# Minibinder variants against an RNA polymerase sigma subunit

Target, RNA polymerase subunit sigma from Synechococcaceae: MPTRLSSEQRRFACQHLGLAHQQAQRYARRWGMPLEDLLSPAYEGLCKGAAQFDPRRGYRPSSYLVSKVKGELLHHLRDTGFAVRISHRYRELWVKARRWLELDLSDAEIAIRLGVPLAQWLDCRQACGLRPGTLEGL

Starting binder, 70 residues: MSEEERELRAERRRLSAIFDEIDRERDSVPINEPGPDDEARMQAVIRGVDALFDQMFDYHDRVRAFLAAQ

Folding the sequences together gives this model.
Amino acid sequence: MPTRLSSEQRRFACQHLGLAHQQAQRYARRWGMPLEDLLSPAYEGLCKGAAQFDPRRGYRPSSYLVSKVKGELLHHLRDTGFAVRISHRYRELWVKARRWLELDLSDAEIAIRLGVPLAQWLDCRQACGLRPGTLEGL
Amino acid sequence: MSEEERELRAERRRLSAIFDEIDRERDSVPINEPGPDDEARMQAVIRGVDALFDQMFDYHDRVRAFLAAQ
Repeated sequence: MPTRLSSEQRRFACQHLGLAHQQAQRYARRWGMPLEDLLSPAYEGLCKGAAQFDPRRGYRPSSYLVSKVKGELLHHLRDTGFAVRISHRYRELWVKARRWLELDLSDAEIAIRLGVPLAQWLDCRQACGLRPGTLEGL
Repeated sequence: MSEEERELRAERRRLSAIFDEIDRERDSVPINEPGPDDEARMQAVIRGVDALFDQMFDYHDRVRAFLAAQ
């Protein structure tokens, strides 16, 4: 369930949406993860911070809100077993390769058709073929 | 269980303990009417979170490599 906010808390959260978005963008770029998979947990962290912060008594909310956003992103990554680490580039390669996988072409043949090094295709296949929870099974 | 698998499981537990400690420290920093050192404590939490992210990604890469070798 998303964090429930009063009207005042919602306005406060909306005033700081840029903090959450900026953190999601930073992590997406730094670790090659889809931004759209990081926005929801980033916004949840912002909402959790807004629910606890008193703007009339607090001095500067940015460090606190950033820490809550980052913490929620950590929770998300831990809970999903890092399945969201798949880069946009790898996701695009995976979609292009799907029909050749269905035809049982070799990895070498698939890499040639994609126009990428075999090692890169193998890394993409490993990353995109992992299910949520595989890390937990270790 | 192989020696490498045992080491990876131990590292997972270590990282999880660090994660829990960071959560506890963050939650202990007053956010309303903060004292003179509370901004520094929060910045230390933020640095700790960034370092933990790096360690978690390194760990994940090691697990991925281990699974690929099986």

The site on the target was mostly helical. It ran from an aromatic patch (Phe53, Tyr59, Tyr64), along a helix bearing Ser67, Lys70, Gly71, Leu74, His75 and Arg78, to a hydrophobic area around Trp31 and Phe82. The binder, two helices joined by a loop, began without a reliable placement on the target. All structures and binding outcomes here were computed, and confirming them would take experiments.

1. E33Y and M56F put aromatic rings in the binder's loop and second helix, where neither original residue had assignable contacts. The variant was about as likely to bind as the start, by the model. Its placement remained uncertain, and neither mutation was kept.

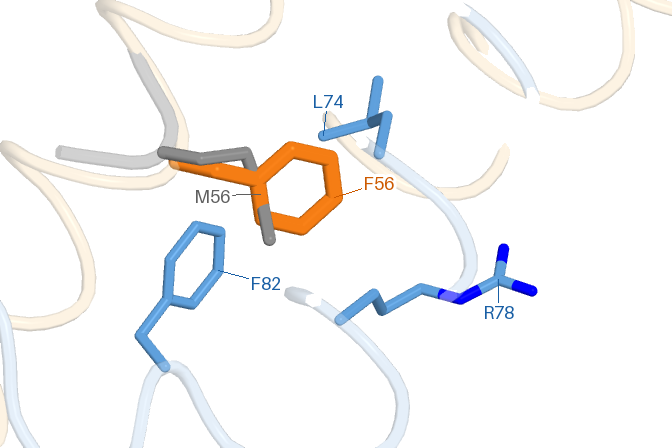
M56F, with the old side chain in gray, the new in orange, and target Leu74, Arg78 and Phe82 in blue. Only one of the repeated predictions is pictured each time, with dashes for its possible hydrogen bonds; the text goes by what most predictions agree on, which may be fewer bonds.

2. E33Q removed a charge from the loop, and L52I moved a side-chain branch closer to the backbone of the second helix. Neither old residue had known partners. The calculation had no real preference between this variant and the start. These conservative changes left the binding mode unresolved and were dropped.

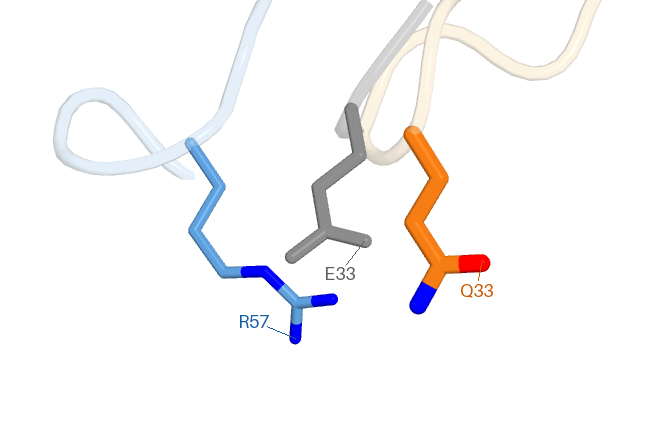
E33Q near target Arg57, with the old binder overlaid on the new pose.

3. I31W exchanged a loop isoleucine, its contacts undefined, for tryptophan. The calculation disfavored it relative to the start. The large indole may have been hard to accommodate, but there was no dependable complex to show why.

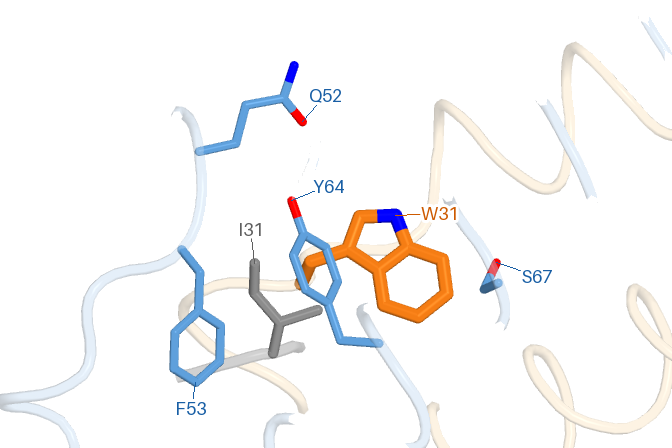
I31W with target Gln52, Phe53, Tyr64 and Ser67.

4. D54W and F57I replaced an acid and an aromatic residue in the second helix, both without established partners. By the model, the chance of binding hardly changed. Both new side chains lay against target Arg30, and binder Ile57 also met target Trp31, but these contacts brought no evident advantage. The start remained the best design so far.

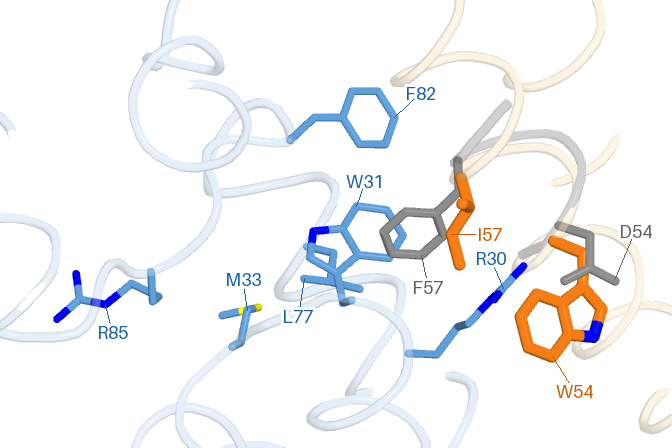
F57I and D54W with target residues including Arg30, Trp31 and Phe82.

5. M42Q made one second-helix position more polar, while D61E lengthened an acid farther along. What the original residues touched was unknown. The pair was neither favored nor disfavored by the calculation. No settled interface emerged, and the start was retained.

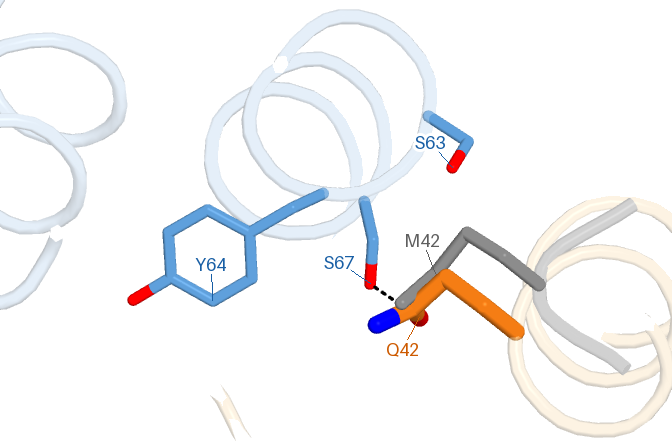
M42Q beside target Ser63, Tyr64 and Ser67.

6. Q43S shortened a polar residue of the second helix that had no defined contacts. Binding was about as likely as for the start, by the model. Trading an amide for a hydroxyl did not resolve the binder's placement, and the mutation was left behind.

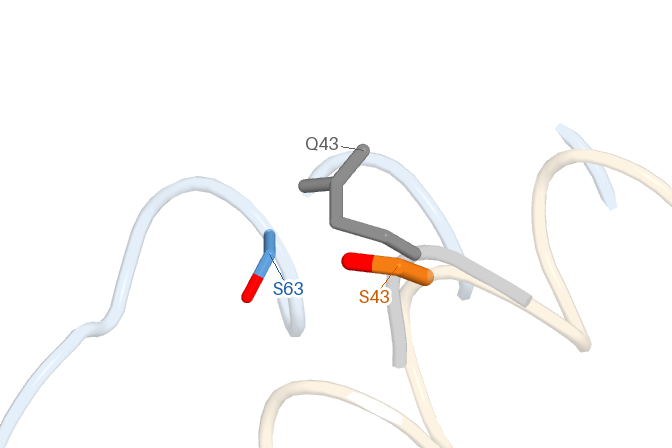
Q43S near target Ser63.

7. E39Y and D50W turned two second-helix acids, neither with assignable partners, into large aromatics. This variant was less likely to bind than the start, by the model. Its position on the target was also uncertain, so the loss of charge could not be told apart from the added bulk as a cause.

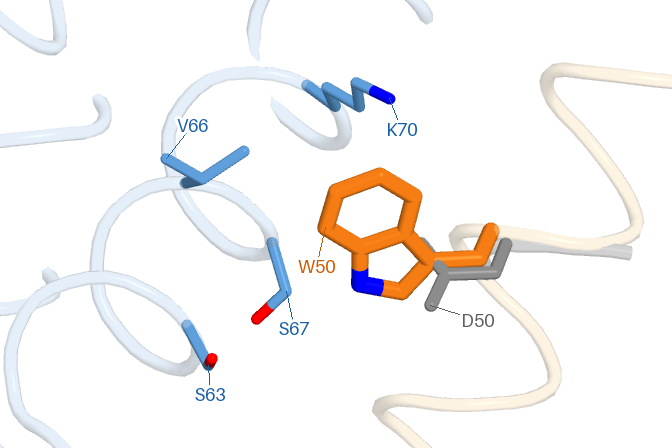
D50W with target Ser63, Val66, Ser67 and Lys70, the old binder overlaid on the new pose.

8. F19L and Y59L replaced one aromatic residue in each helix with leucine; neither ring had established contacts. The calculation strongly favored the variant, which became the best design so far. The binder now had a well-defined placement, with its Leu19 against target Leu74, His75 and Arg78, and its Leu59 against target Phe82. The smaller side chains probably let the helices sit closer to the target, although their separate contributions were unknown.

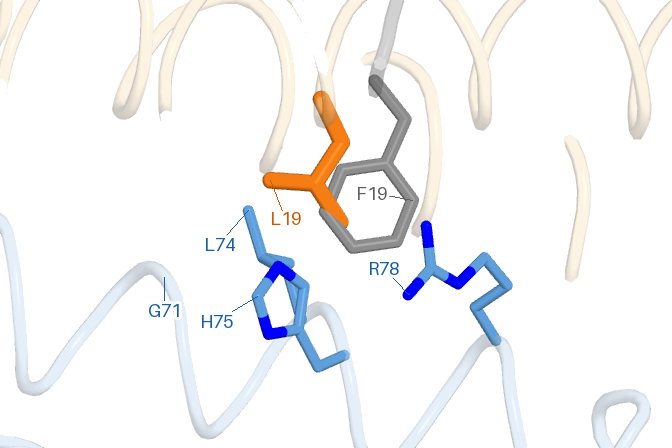
F19L with target Gly71, Leu74, His75 and Arg78.

9. M56R, made on the design carrying both leucines, changed a second-helix methionine that rested on target Leu74. By the model, binding became less likely, and methionine stayed. The arginine lay against target Arg78 instead. Elsewhere, binder Asp27 gained a salt bridge to target Lys68, while binder Ser16 lost its hydrogen bond to target Arg78. Giving up a hydrophobic contact and bringing two positive charges together plausibly explained the decline.

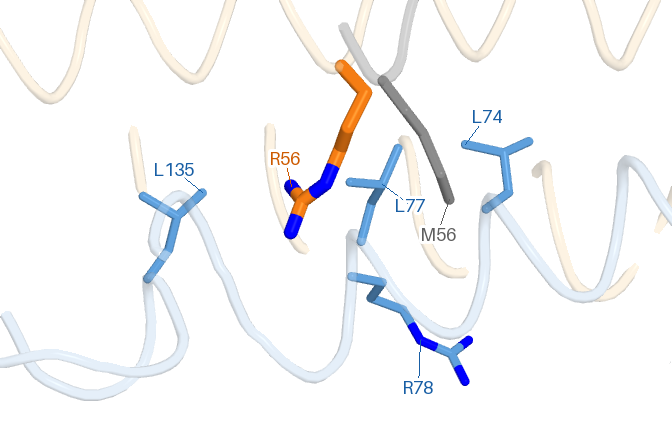
M56R with target Leu74, Leu77, Arg78 and Leu135.

10. E5L and L19Y altered the first helix, where Glu5 touched target Leu138 and Leu19 sat against target Leu74, His75 and Arg78. The pair was heavily disfavored by the calculation and discarded. The binder no longer had a reliable placement, as had been true of the start with phenylalanine at 19. This suggested that a ring was too bulky there, though E5L may have contributed.

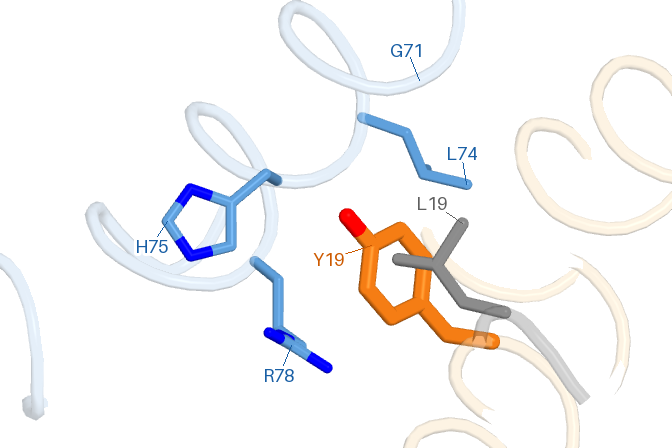
L19Y with target Gly71, Leu74, His75 and Arg78.

11. I31H and I46Y replaced two isoleucines: Ile31 in the loop contacted target Gln52, Phe53 and Tyr64, and Ile46 in the second helix contacted target Ser63 and Ser67. The variant was far less likely to bind than the best design so far, by the model. Binder His31 kept only target Tyr64, whereas Tyr46 still reached both serines. Poorer loop packing was a likely cause, but a cost from the larger tyrosine could not be excluded.

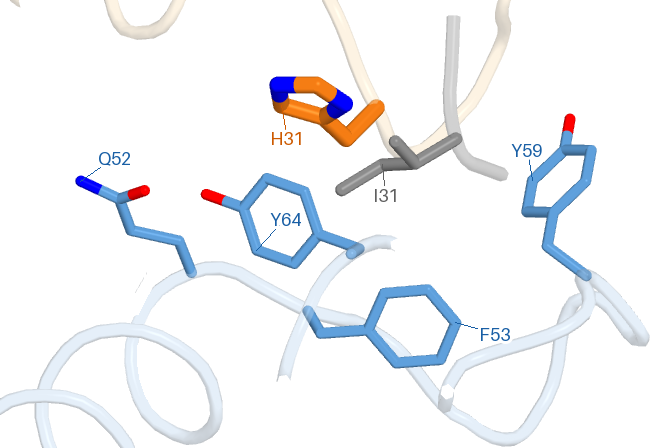
I31H with target Gln52, Phe53, Tyr59 and Tyr64.

12. V45E and L67R introduced charges into the second helix. Binder Val45 only grazed target Ser67, while binder Leu67 lay on target Gly133, Thr134 and Leu138. The calculation strongly disfavored the variant, and it was set aside. No trustworthy complex remained to explain this, although charge at either formerly hydrophobic position could have disturbed the interface or the binder's own packing.

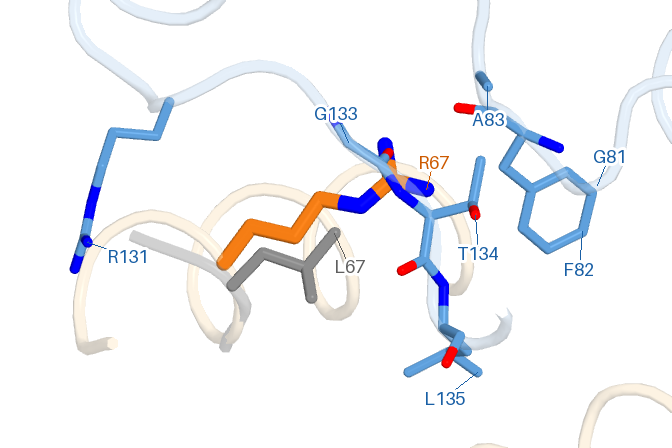
L67R near target Phe82, Gly133, Thr134 and Leu135, with the variant overlaid on the earlier design's pose.

13. D38A and R64I removed charges near opposite ends of the second helix. Asp38 had no consistent partner, while Arg64 hydrogen-bonded to the backbone of target Ala127 and touched target Leu130. By the model, this variant was far more likely to bind, making it the best design so far. The binder shifted: its Ala38 met target Tyr59, its Gln43 hydrogen-bonded to target Ser63, and its Phe53 reached target Leu77. Binder Ile64 made no lasting contact. The gain may have come from better overall seating, allowed by either mutation or both.

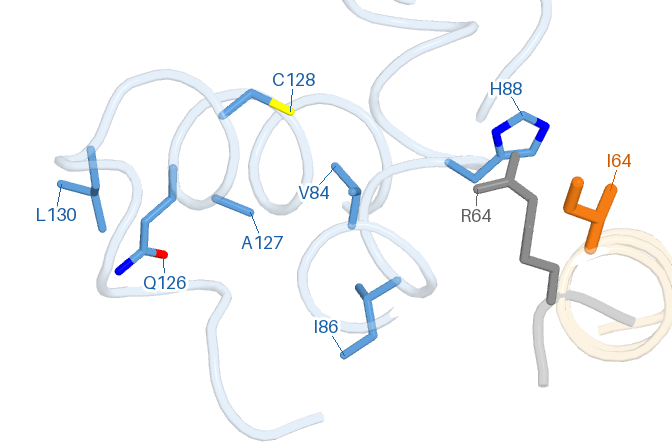
R64I with target residues including Ile86, Ala127 and Leu130.

14. N32S and M56V shortened two residues of that new design. Asn32 in the loop hydrogen-bonded to the backbone of target Gln52 and Asp54, and Met56 nestled among target Trp31, Leu74, Leu77 and Arg78. The variant was sharply disfavored by the calculation and was not kept. The binder moved, leaving its Ser32 without a regular partner and its Val56 just brushing target Leu74. Both replacements appeared too short to do the original jobs.

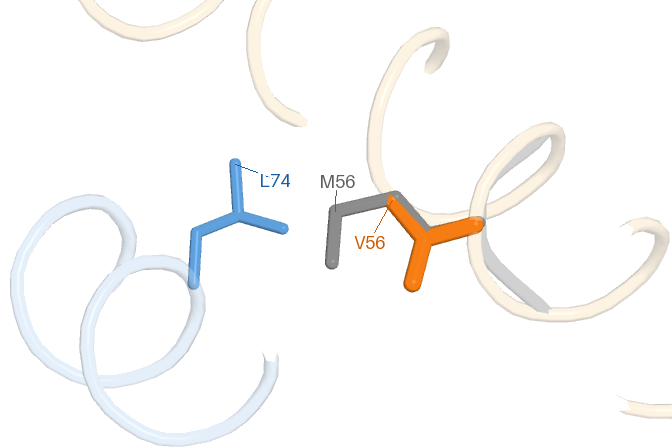
M56V near target Leu74, with the old binder overlaid on the new pose.

15. N32D changed the same backbone-binding asparagine to an acid, and H60F replaced a second-helix histidine that leaned on target Trp31. Binding was less likely than for the best design so far, by the model. Binder Phe60 reached target Trp31 and Phe82, but Asp32 had no stable contact, and binder Ile31 lost the target's aromatic patch. Aspartate lacks asparagine's hydrogen-bond donor, so a loosened loop may have outweighed any added packing.

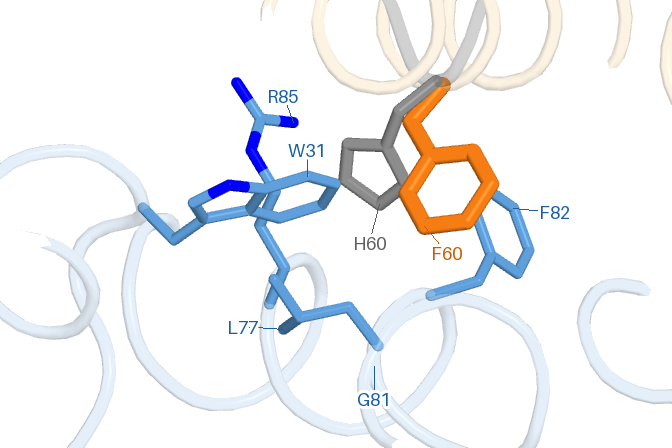
H60F with target Trp31, Leu77 and Phe82, the old binder overlaid on the new pose.

16. D23E lengthened a first-helix acid that hydrogen-bonded to target His75, and L67F enlarged a second-helix leucine that now touched target Ile86. The calculation disfavored the pair, so both were dropped. Binder Glu23 kept the hydrogen bond and also packed against the histidine, but Phe67 found no persistent partner, and binder Leu19 lost target Arg78. Either larger residue may have upset the fit.

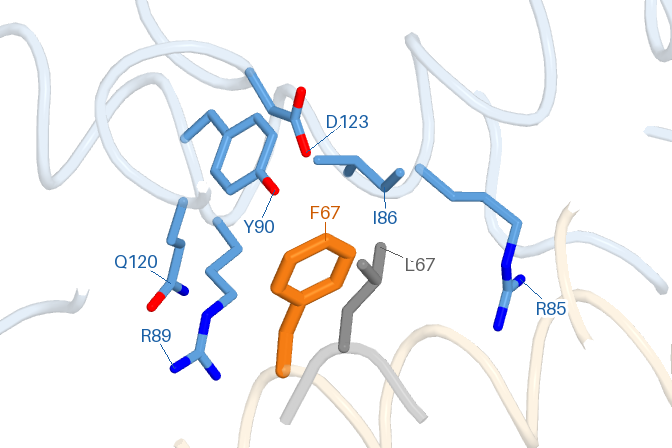
L67F with target residues including Arg85, Ile86, Arg89 and Tyr90.

17. V49Y enlarged a second-helix valine that contacted target Lys70 and Leu74. The calculation favored it over the best design so far, and it was kept. Tyrosine preserved both contacts and added target Ser67 and Gly71, while binder Asp50 gained a hydrogen bond to target Tyr27. Glycine leaves a hollow on a helix surface, which the ring probably filled.

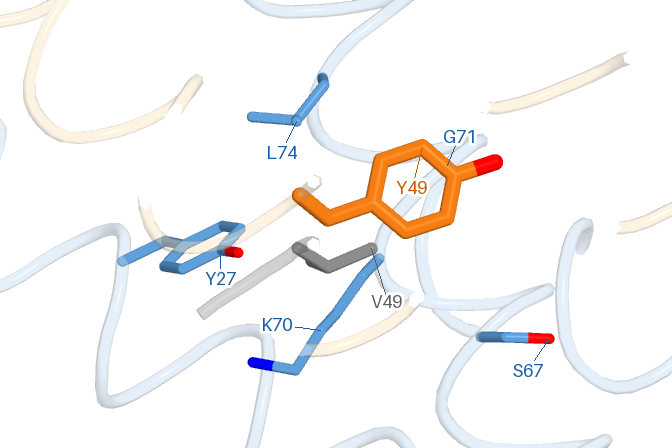
V49Y with target Tyr27, Ser67, Lys70, Gly71 and Leu74.

The best design overall carried F19L, D38A, V49Y, Y59L and R64I and was far more likely to bind than the start, by the model. Its sequence: MSEEERELRAERRRLSAILDEIDRERDSVPINEPGPDAEARMQAVIRGYDALFDQMFDLHDRVIAFLAAQ

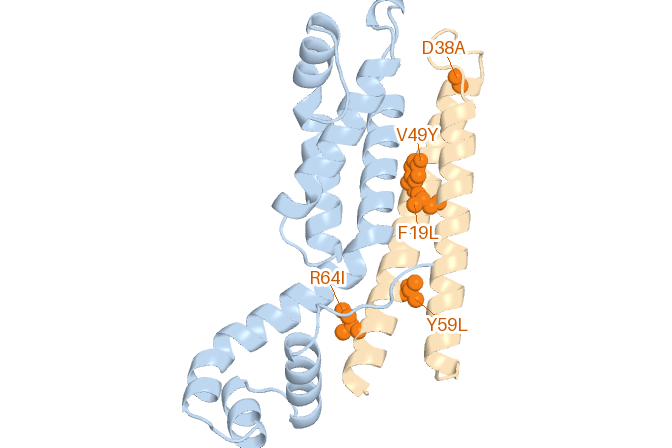
The final complex, with the target in pale blue, the binder in pale orange, and side chains differing from the start as orange spheres.

The predictions favored hydrophobic side chains of suitable size around target Leu74: leucine at binder position 19, tyrosine at 49 and methionine at 56. Single mutations supported the last two, whereas Leu19 arrived together with Leu59, which covered target Phe82. Binder Phe53, Phe57 and His60 gathered around target Trp31, and Met42 and Ile46 lay over target Ser63 and Ser67. Alanine at 38 and isoleucine at 64 were favored as a pair, with the isoleucine reaching target Ile86 in the final complex.

In the binder's loop, the preferred designs kept an aliphatic Ile31 on the aromatic patch and the Asn32 amide on the target's backbone. Acids complemented the target's basic side chains in the modelled interface, with binder Asp20, Asp23 and Asp50 meeting target Arg78, His75 and Lys70, respectively.

The clearest choices to avoid, by the model, were arginine at binder position 56 and tryptophan at 31. Paired mutations argued less directly against an aromatic ring at 19, histidine at 31, serine or aspartate at 32, valine at 56, and charge at 45 or 67.